Mutations in a minibinder against an actinomycete DUF3224 protein

The target is a DUF3224 domain-containing protein from Actinomycetes, and the sequence shown may be one domain of it. The site is a face of β-strands, bordered by loops and a short helical segment, against which the 74-residue minibinder lays its first helix.

Target sequence: MTDVMASGRFDIDIAPADALLAGTGRFDFTKRWTGGIEGTSAGVMLSAGDPASGTAGYVAIEVFEGSIDGRTGTIAFQQLGSMADGAEALRYEVIPGSGTGDLTTVTGELVLDAAHGDHTVMVRLRLT

Starting binder: MRIEVEFDDIQTVKDFLFILYMETGGRVDGLVRLRNPSPEDRRALRRAVRVFRRLARRAGARRFRIRYEFTDSD

Predicted structure:
Amino acid sequence: MTDVMASGRFDIDIAPADALLAGTGRFDFTKRWTGGIEGTSAGVMLSAGDPASGTAGYVAIEVFEGSIDGRTGTIAFQQLGSMADGAEALRYEVIPGSGTGDLTTVTGELVLDAAHGDHTVMVRLRLT
Amino acid sequence: MRIEVEFDDIQTVKDFLFILYMETGGRVDGLVRLRNPSPEDRRALRRAVRVFRRLARRAGARRFRIRYEFTDSD
Repeated sequence: MTDVMASGRFDIDIAPADALLAGTGRFDFTKRWTGGIEGTSAGVMLSAGDPASGTAGYVAIEVFEGSIDGRTGTIAFQQLGSMADGAEALRYEVIPGSGTGDLTTVTGELVLDAAHGDHTVMVRLRLT
Repeated sequence: MRIEVEFDDIQTVKDFLFILYMETGGRVDGLVRLRNPSPEDRRALRRAVRVFRRLARRAGARRFRIRYEFTDSD
């Protein structure tokens, strides 16, 4: 079975919001997606650490509404981002079981391709 | 991508720059405003922007162009 790839681009709006926990930050965001991922998403990020010294992290949850490779519905994504000593890592993936409509079988990861100046994201689809 | 955001405290600005870097891979133009900064806050913002510009350049991004302004109440 071959994974199905979809790509898209997004613009993001991020705004600070009142922190939920002492010592952490909170940001609310929206994204507008175009391409093979088409629609909108909204979510929340929670952050901690000292990013200017190269050590920090955040988690995010995001709900997308629209279509992925022509499959229409809603689905949630999660992020775990970190930086340690200036080295960054990011997991950006579909939350299993979160899809509705034609997105119920979508799984996989989102990969940001920043090297080409676009916020290109690829999603791997698994059909069962 | 273009952004323009205003903040009340330096830690939130630093967190914002980190998240923006992670989400965009350093491909962003924008303006960050910080209200009523202390002298230490001014230095911290300048330093934070330099740190993320350097990280973006190392990662191959050439368009991490975040400008910053300070706004004071009279």

Structures and binding outcomes alike are computed, and none is measured. Each step mutates the binder and is compared with the working design, the best sequence up to that point.

Step 1. Applied to the starting design, M22W is predicted to disfavor binding strongly. Binder Met22, in helix 1, packs against target Tyr58, Gly81 and Glu88, whereas the tryptophan variant has no reliably modelled placement. The rigid indole may be too large for a space that accommodates flexible methionine.

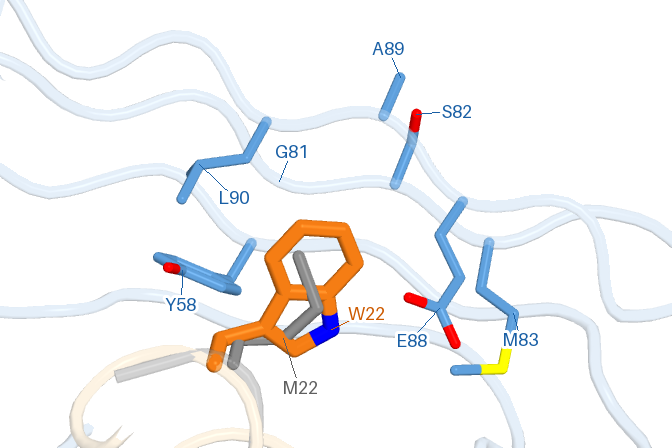
M22W near target Tyr58, Gly81 and Glu88, with the old side chain gray, the new one orange and target residues blue. Throughout, dashed lines are the polar contacts of just the one model drawn; the text goes by what most predictions agree on, which may be fewer bonds.

Step 2. Calculations indicate that I19L favors complex formation. Both side chains contact target Phe27, Met45 and Tyr58 from helix 1, and binder Glu23 loses its hydrogen bond to Tyr58. These contacts do not explain the gain, although leucine generally suits helices better than β-branched isoleucine. I19L enters the working design.

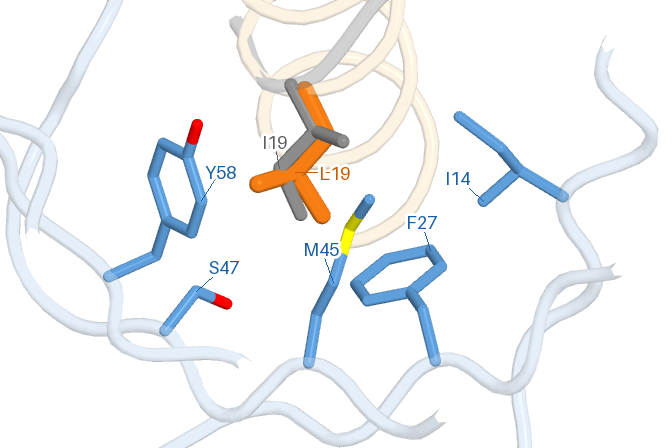
I19L beside target Phe27, Met45 and Tyr58.

Step 3. The Q11Y variant is predicted to bind far more weakly than the working design. Binder Gln11, early in helix 1, only grazes target Gly49 and Pro51, and tyrosine finds no lasting partner. So small a contact change leaves the large penalty unexplained.

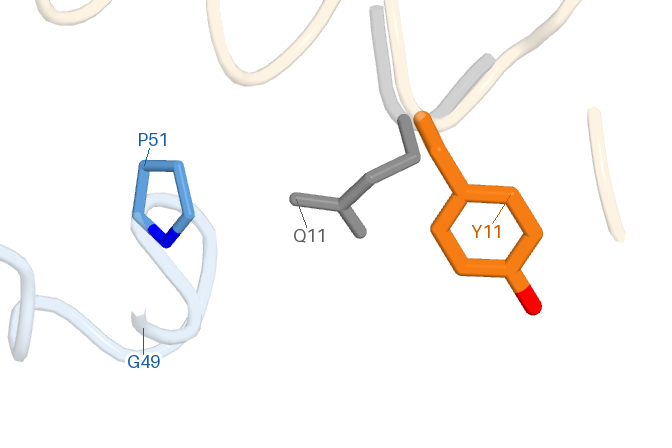
Q11Y near target Gly49 and Pro51.

Step 4. For D15A+L19H+R58K, the computed effect on binding is unfavorable. Binder Ala15 still touches target Phe27, and Lys58 in helix 2 remains peripheral. Binder His19 retains leucine's partners and adds a hydrogen bond to target Ser47. A polar ring may suit this largely hydrophobic patch poorly, but its effect is not isolated.

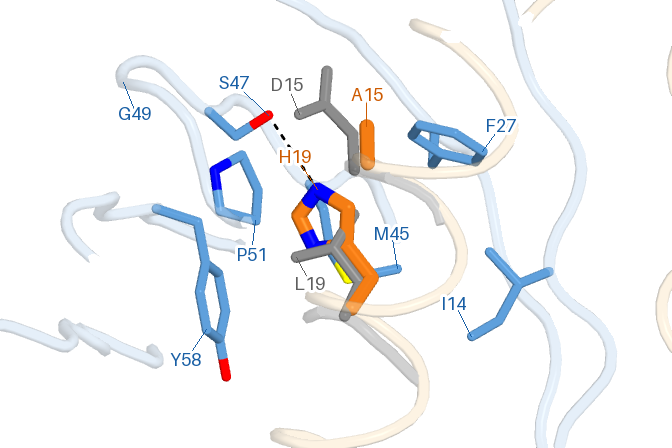
L19H and D15A near target Phe27, Met45, Ser47 and Tyr58.

Step 5. Once E23Q is introduced, the modelled interaction strengthens. Binder Glu23, late in helix 1, forms a salt bridge with target Lys31 and a hydrogen bond with Gln79. Glutamine hydrogen-bonds to both and to Tyr58, while still packing against Ile12 and Met45. A neutral amide, which both donates and accepts hydrogen bonds, is plausibly easier to bury here than a carboxylate. E23Q is retained.

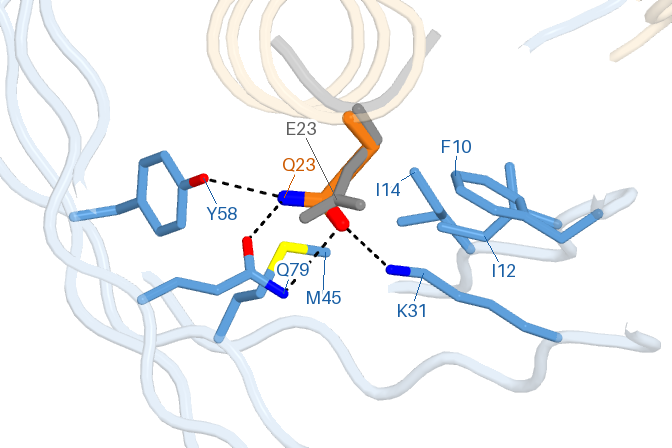
E23Q among target Ile12, Lys31, Met45, Tyr58 and Gln79.

Step 6. Carrying F16W+F18Y+M22F, the binder is impaired in predicted binding. Within helix 1, Trp16 gives up target Phe27 but hydrogen-bonds to the Ile14 backbone. Binder Tyr18 bonds to the target Gly57 backbone and loses Ser82, while binder Phe22 reaches Ser82 and Leu90. Crowding by the larger side chains may outweigh the new contacts, though no single mutation can be blamed.

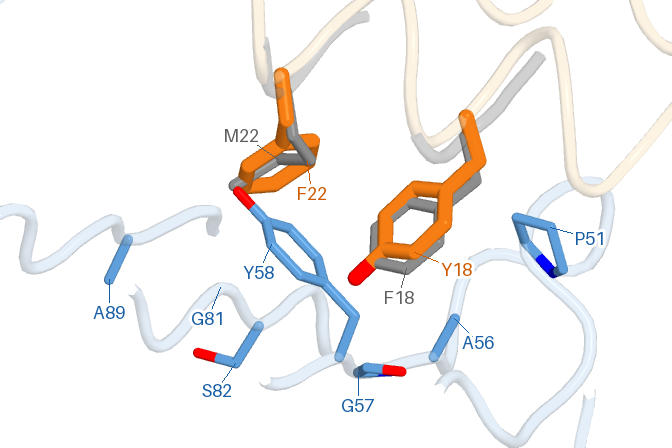
F18Y and M22F near target Pro51, Gly57, Tyr58 and Gly81.

Step 7. M1H+K14S+D29E is predicted to favor binding. At the start of strand 1, binder His1 touches target Asp11 and hydrogen-bonds to the Ile12 backbone, replacing methionine's backbone pairing with His119. Binder Ser14 keeps target Pro51 but forfeits the salt bridge to Asp50, and Glu29 in strand 2 loses target His119. The contacts offer no clear cause for the gain. All three mutations are carried forward.

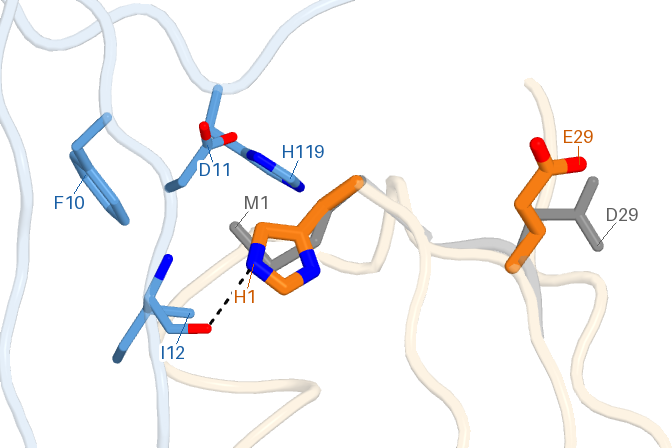
M1H and D29E near target Asp11, Ile12 and His119.

Step 8. Calculations indicate that S14E+L19I+Y21F+R27Q is roughly neutral toward complex formation. Binder Glu14 approaches the like-charged target Asp50, and binder Phe21 lacks the hydroxyl that bonded to target Glu88. Binder Ile19 exchanges target Ser47 for Ile14, while loop residue Gln27 moves from target Ala114 and Asp118 to Gly117. Opposing effects may cancel, and the working design stands.

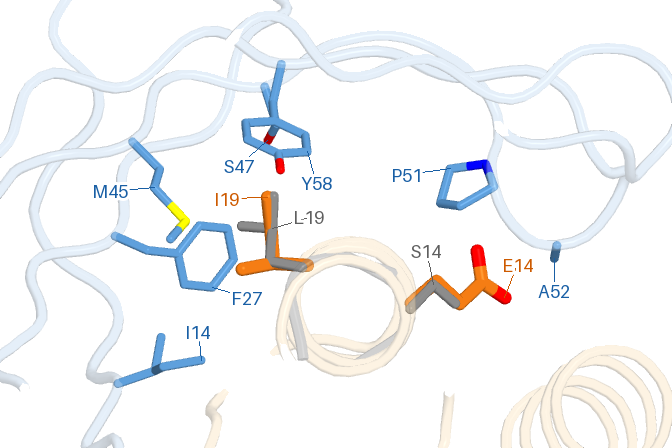
L19I and S14E near target Ile14, Phe27, Ser47 and Ala52.

Step 9. Predicted binding of the D15L variant is on par with that of the working design. Binder Asp15, in helix 1, packs against target Phe27, and leucine extends the contact to Ser47, Ala48 and Pro51. The broader nonpolar contact brings no evident benefit, so the mutation is not adopted here.

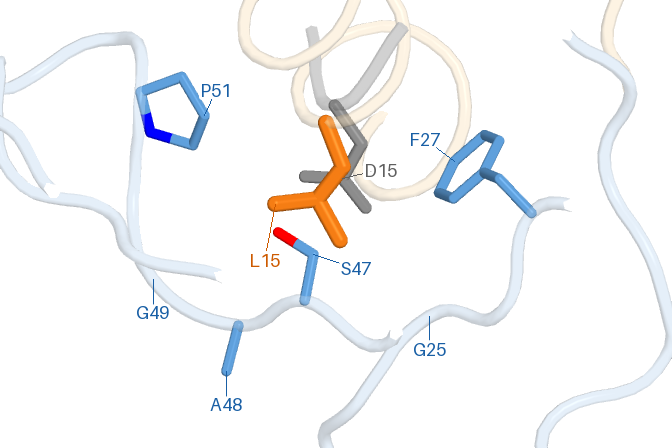
D15L beside target Phe27, Ser47, Ala48 and Pro51.

Step 10. For Q11F+Y21A+G25A+L55F, the computed effect is strongly unfavorable. Binder Phe11 trades a hydrogen bond to the target Gly49 backbone for packing on Pro51, and binder Ala21 loses target Glu88 entirely. Loop residue Ala25 meets target Leu112 and Ala114, while Phe55 in helix 2 shifts from target Gly86 and Ala87 to Met83 and Glu88. The lost polar contacts may contribute, and an aromatic residue at binder position 11 again accompanies a large penalty.

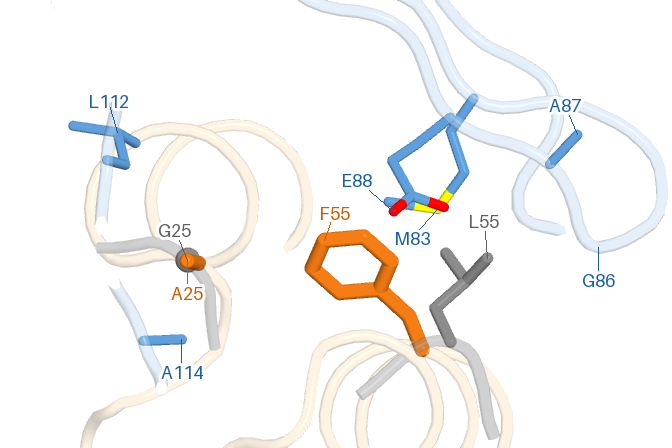
L55F and G25A near target Met83, Glu88, Leu112 and Ala114.

Step 11. With D15E+A44Y+V51L+L55I introduced, the modelled interaction persists essentially unaltered. Binder Glu15 adds a hydrogen bond to target Ser47. In helix 2, Tyr44 bonds to target Asp50, Leu51 packs against target Ala52 and Ser53, and Ile55 exchanges target Ala87 for Met83. Binder Arg58 loses its bond to the target Gly86 backbone, so gains and losses may balance. None is retained.

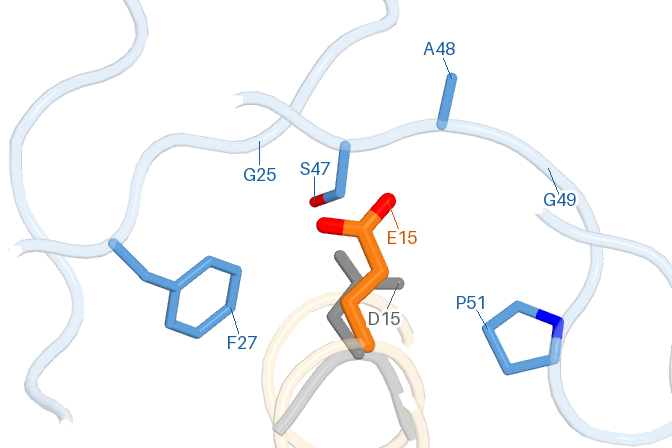
D15E beside target Phe27 and Ser47.

Step 12. Carrying F7E+S14D+Y21N, the binder is predicted to bind less well. Binder Glu7, in strand 1, scarcely reaches target Pro16, on which phenylalanine packed, and binder Asp14 loosens from target Pro51. Binder Asn21 keeps the hydrogen bond to target Glu88 without the ring's packing. Reduced packing across these sites is a plausible cause.

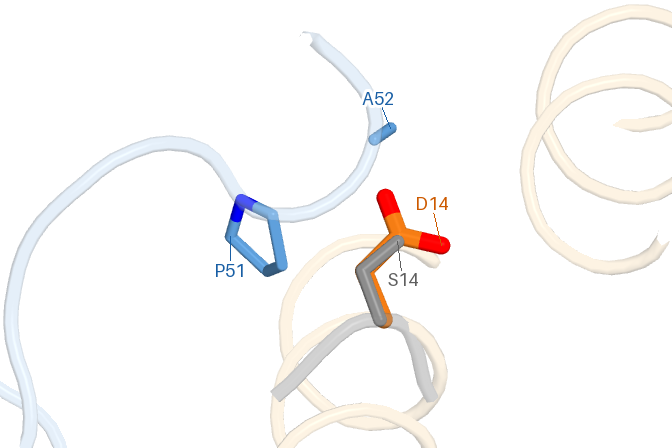
S14D near target Pro51 and Ala52.

Step 13. Applied to the working design, A44L is predicted to be binding-neutral. Either residue at this helix 2 position only brushes target Ala52, so the added carbon atoms presumably find little to bury. Alanine stays.

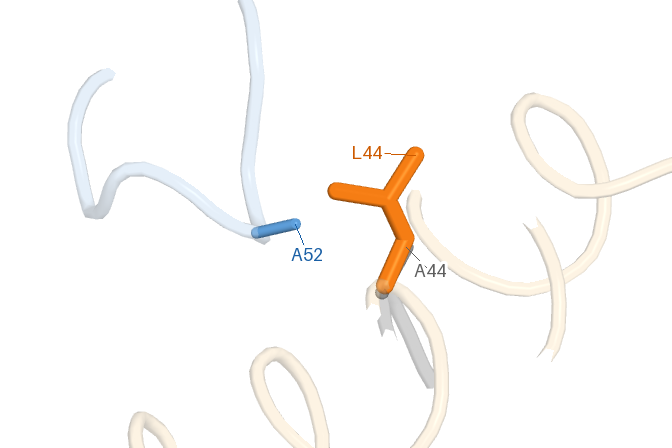
A44L near target Ala52.

Step 14. Calculations indicate that F18V+L19R+V51K+F52Y strongly disfavors complex formation. Binder Val18 keeps target Pro51 and Ala56 but loses Gly57, Tyr58, Ser82 and Met83. Binder Arg19 bonds to the target Ala48 and Gly57 backbones, yet leaves Tyr58 and brings charge into a hydrophobic patch. In helix 2, Lys51 stays marginal and Tyr52 loosens from target Pro51 and Met83. Disrupted central packing probably contributes.

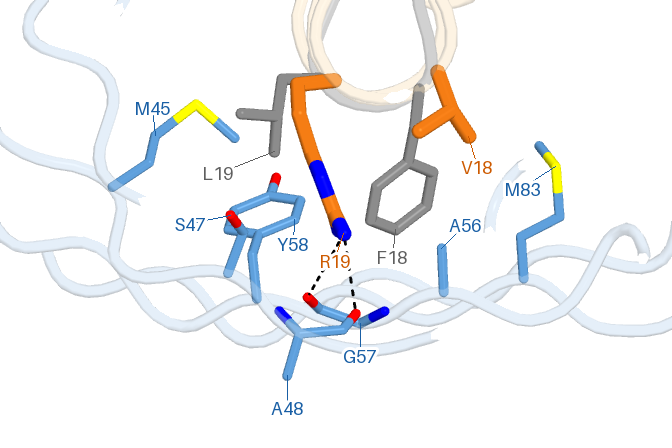
L19R and F18V near target Met45, Ala48, Gly57, Tyr58 and Met83.

Step 15. The D15L+L20T+R27Q+F52L variant is predicted to bind more strongly than the working design. Binder Leu15 covers target Phe27, Ser47 and Pro51, while binder Thr20 largely withdraws from target Ile14. Binder Gln27 hydrogen-bonds to the target Ala114 backbone, and binder Leu52 keeps target Met83 but releases Pro51, which binder Ala48 now contacts. Since D15L alone is neutral, the gain presumably involves the other mutations or their combination. All four are retained.

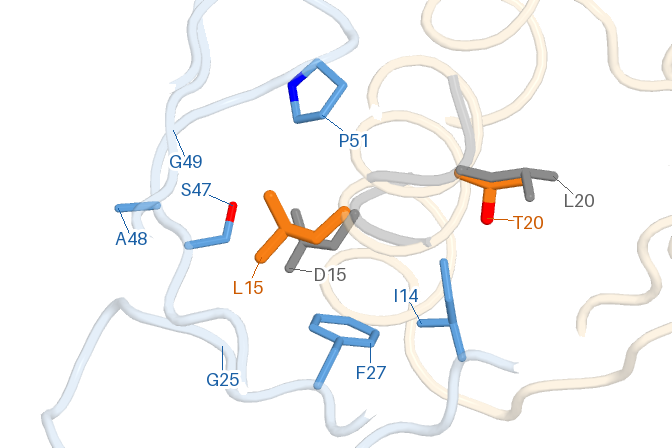
D15L and L20T near target Ile14, Phe27, Ser47 and Pro51.

Step 16. For F16A+F18A+L19M+Y21I, the computed effect is strongly unfavorable. Binder Ala16 loses target Ile14, binder Ala18 keeps only target Pro51 and Met83, and binder Ile21 makes no persistent contact. Binder Met19 preserves leucine's partners, which points to removal of the three aromatic rings from helix 1 as the likelier cause.

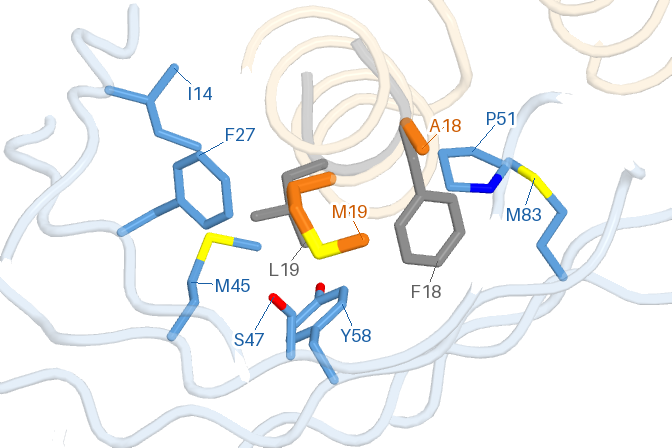
L19M and F18A near target Phe27, Pro51, Tyr58 and Met83.

Step 17. Once T12E is introduced, the modelled interaction is about the same. Binder Thr12, early in helix 1, packs against target Pro16 and Phe27, whereas glutamate keeps only Pro16. That particular Phe27 contact appears dispensable, and threonine stays.

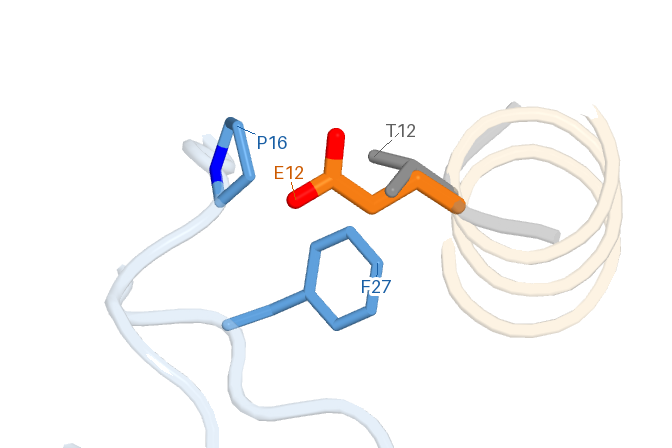
T12E beside target Pro16 and Phe27.

Step 18. Carrying Q23L+G25L+R47P+R63M, the binder is greatly impaired in predicted binding. Binder Leu23 packs against target Ile12, Ile14 and Met45 but loses the hydrogen bonds to Lys31, Tyr58, Gln79 and His119. Binder Leu25 meets target Leu112, Asp113 and Ala114. Binder Pro47 loosens from target Ala52 and may distort helix 2, while loop residue Met63 trades a bond to the target Gly117 backbone for packing on His119. The lost polar network is one plausible cause among several.

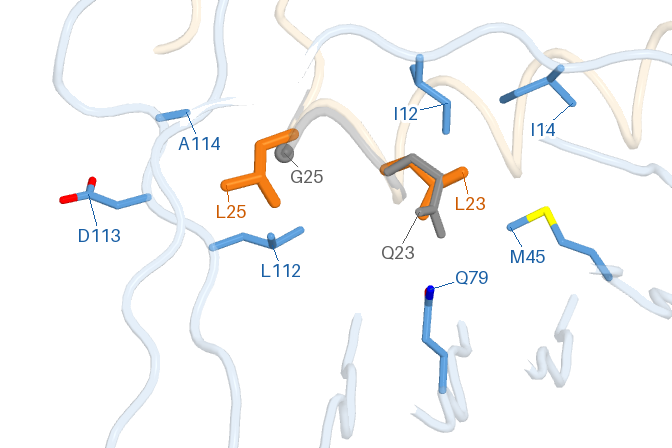
Q23L and G25L near target Ile12, Met45, Gln79, Leu112 and Ala114.

The best design is that of step 15, carrying M1H+K14S+D15L+I19L+L20T+E23Q+R27Q+D29E+F52L. Its interface is modelled with confidence, and it is predicted to bind far better than the starting design.

Final binder: HRIEVEFDDIQTVSLFLFLTYMQTGGQVEGLVRLRNPSPEDRRALRRAVRVLRRLARRAGARRFRIRYEFTDSD

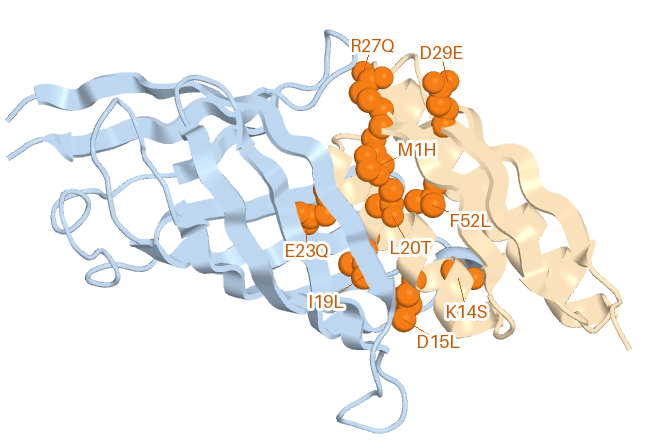
The final complex, with the target pale blue, the binder pale orange and side chains that differ from the start shown as orange spheres.

The predictions favor a binder whose first helix presents well-fitted hydrophobic side chains next to a neutral polar anchor. Single mutations support leucine at binder position 19, against target Phe27, Met45 and Tyr58, and methionine over tryptophan at position 22, against target Tyr58 and Gly81. They also support glutamine at position 23, bonding to target Lys31, Tyr58 and Gln79. Combined mutations suggest, less directly, keeping binder Phe16 against target Ile14 and Phe27, Phe18 between target Pro51 and Met83, and a ring at position 21 against target Glu88. Helix 2 adds aliphatic contacts around target Met83, and binder positions 12, 15 and 44 tolerate the substitutions tested singly.

The predictions disfavor aromatic residues at binder positions 11 and 22. They also disfavor combinations that shrink Phe18, put histidine or arginine at position 19, or remove the amide at position 23. Additional contacts alone do not reliably improve predicted binding.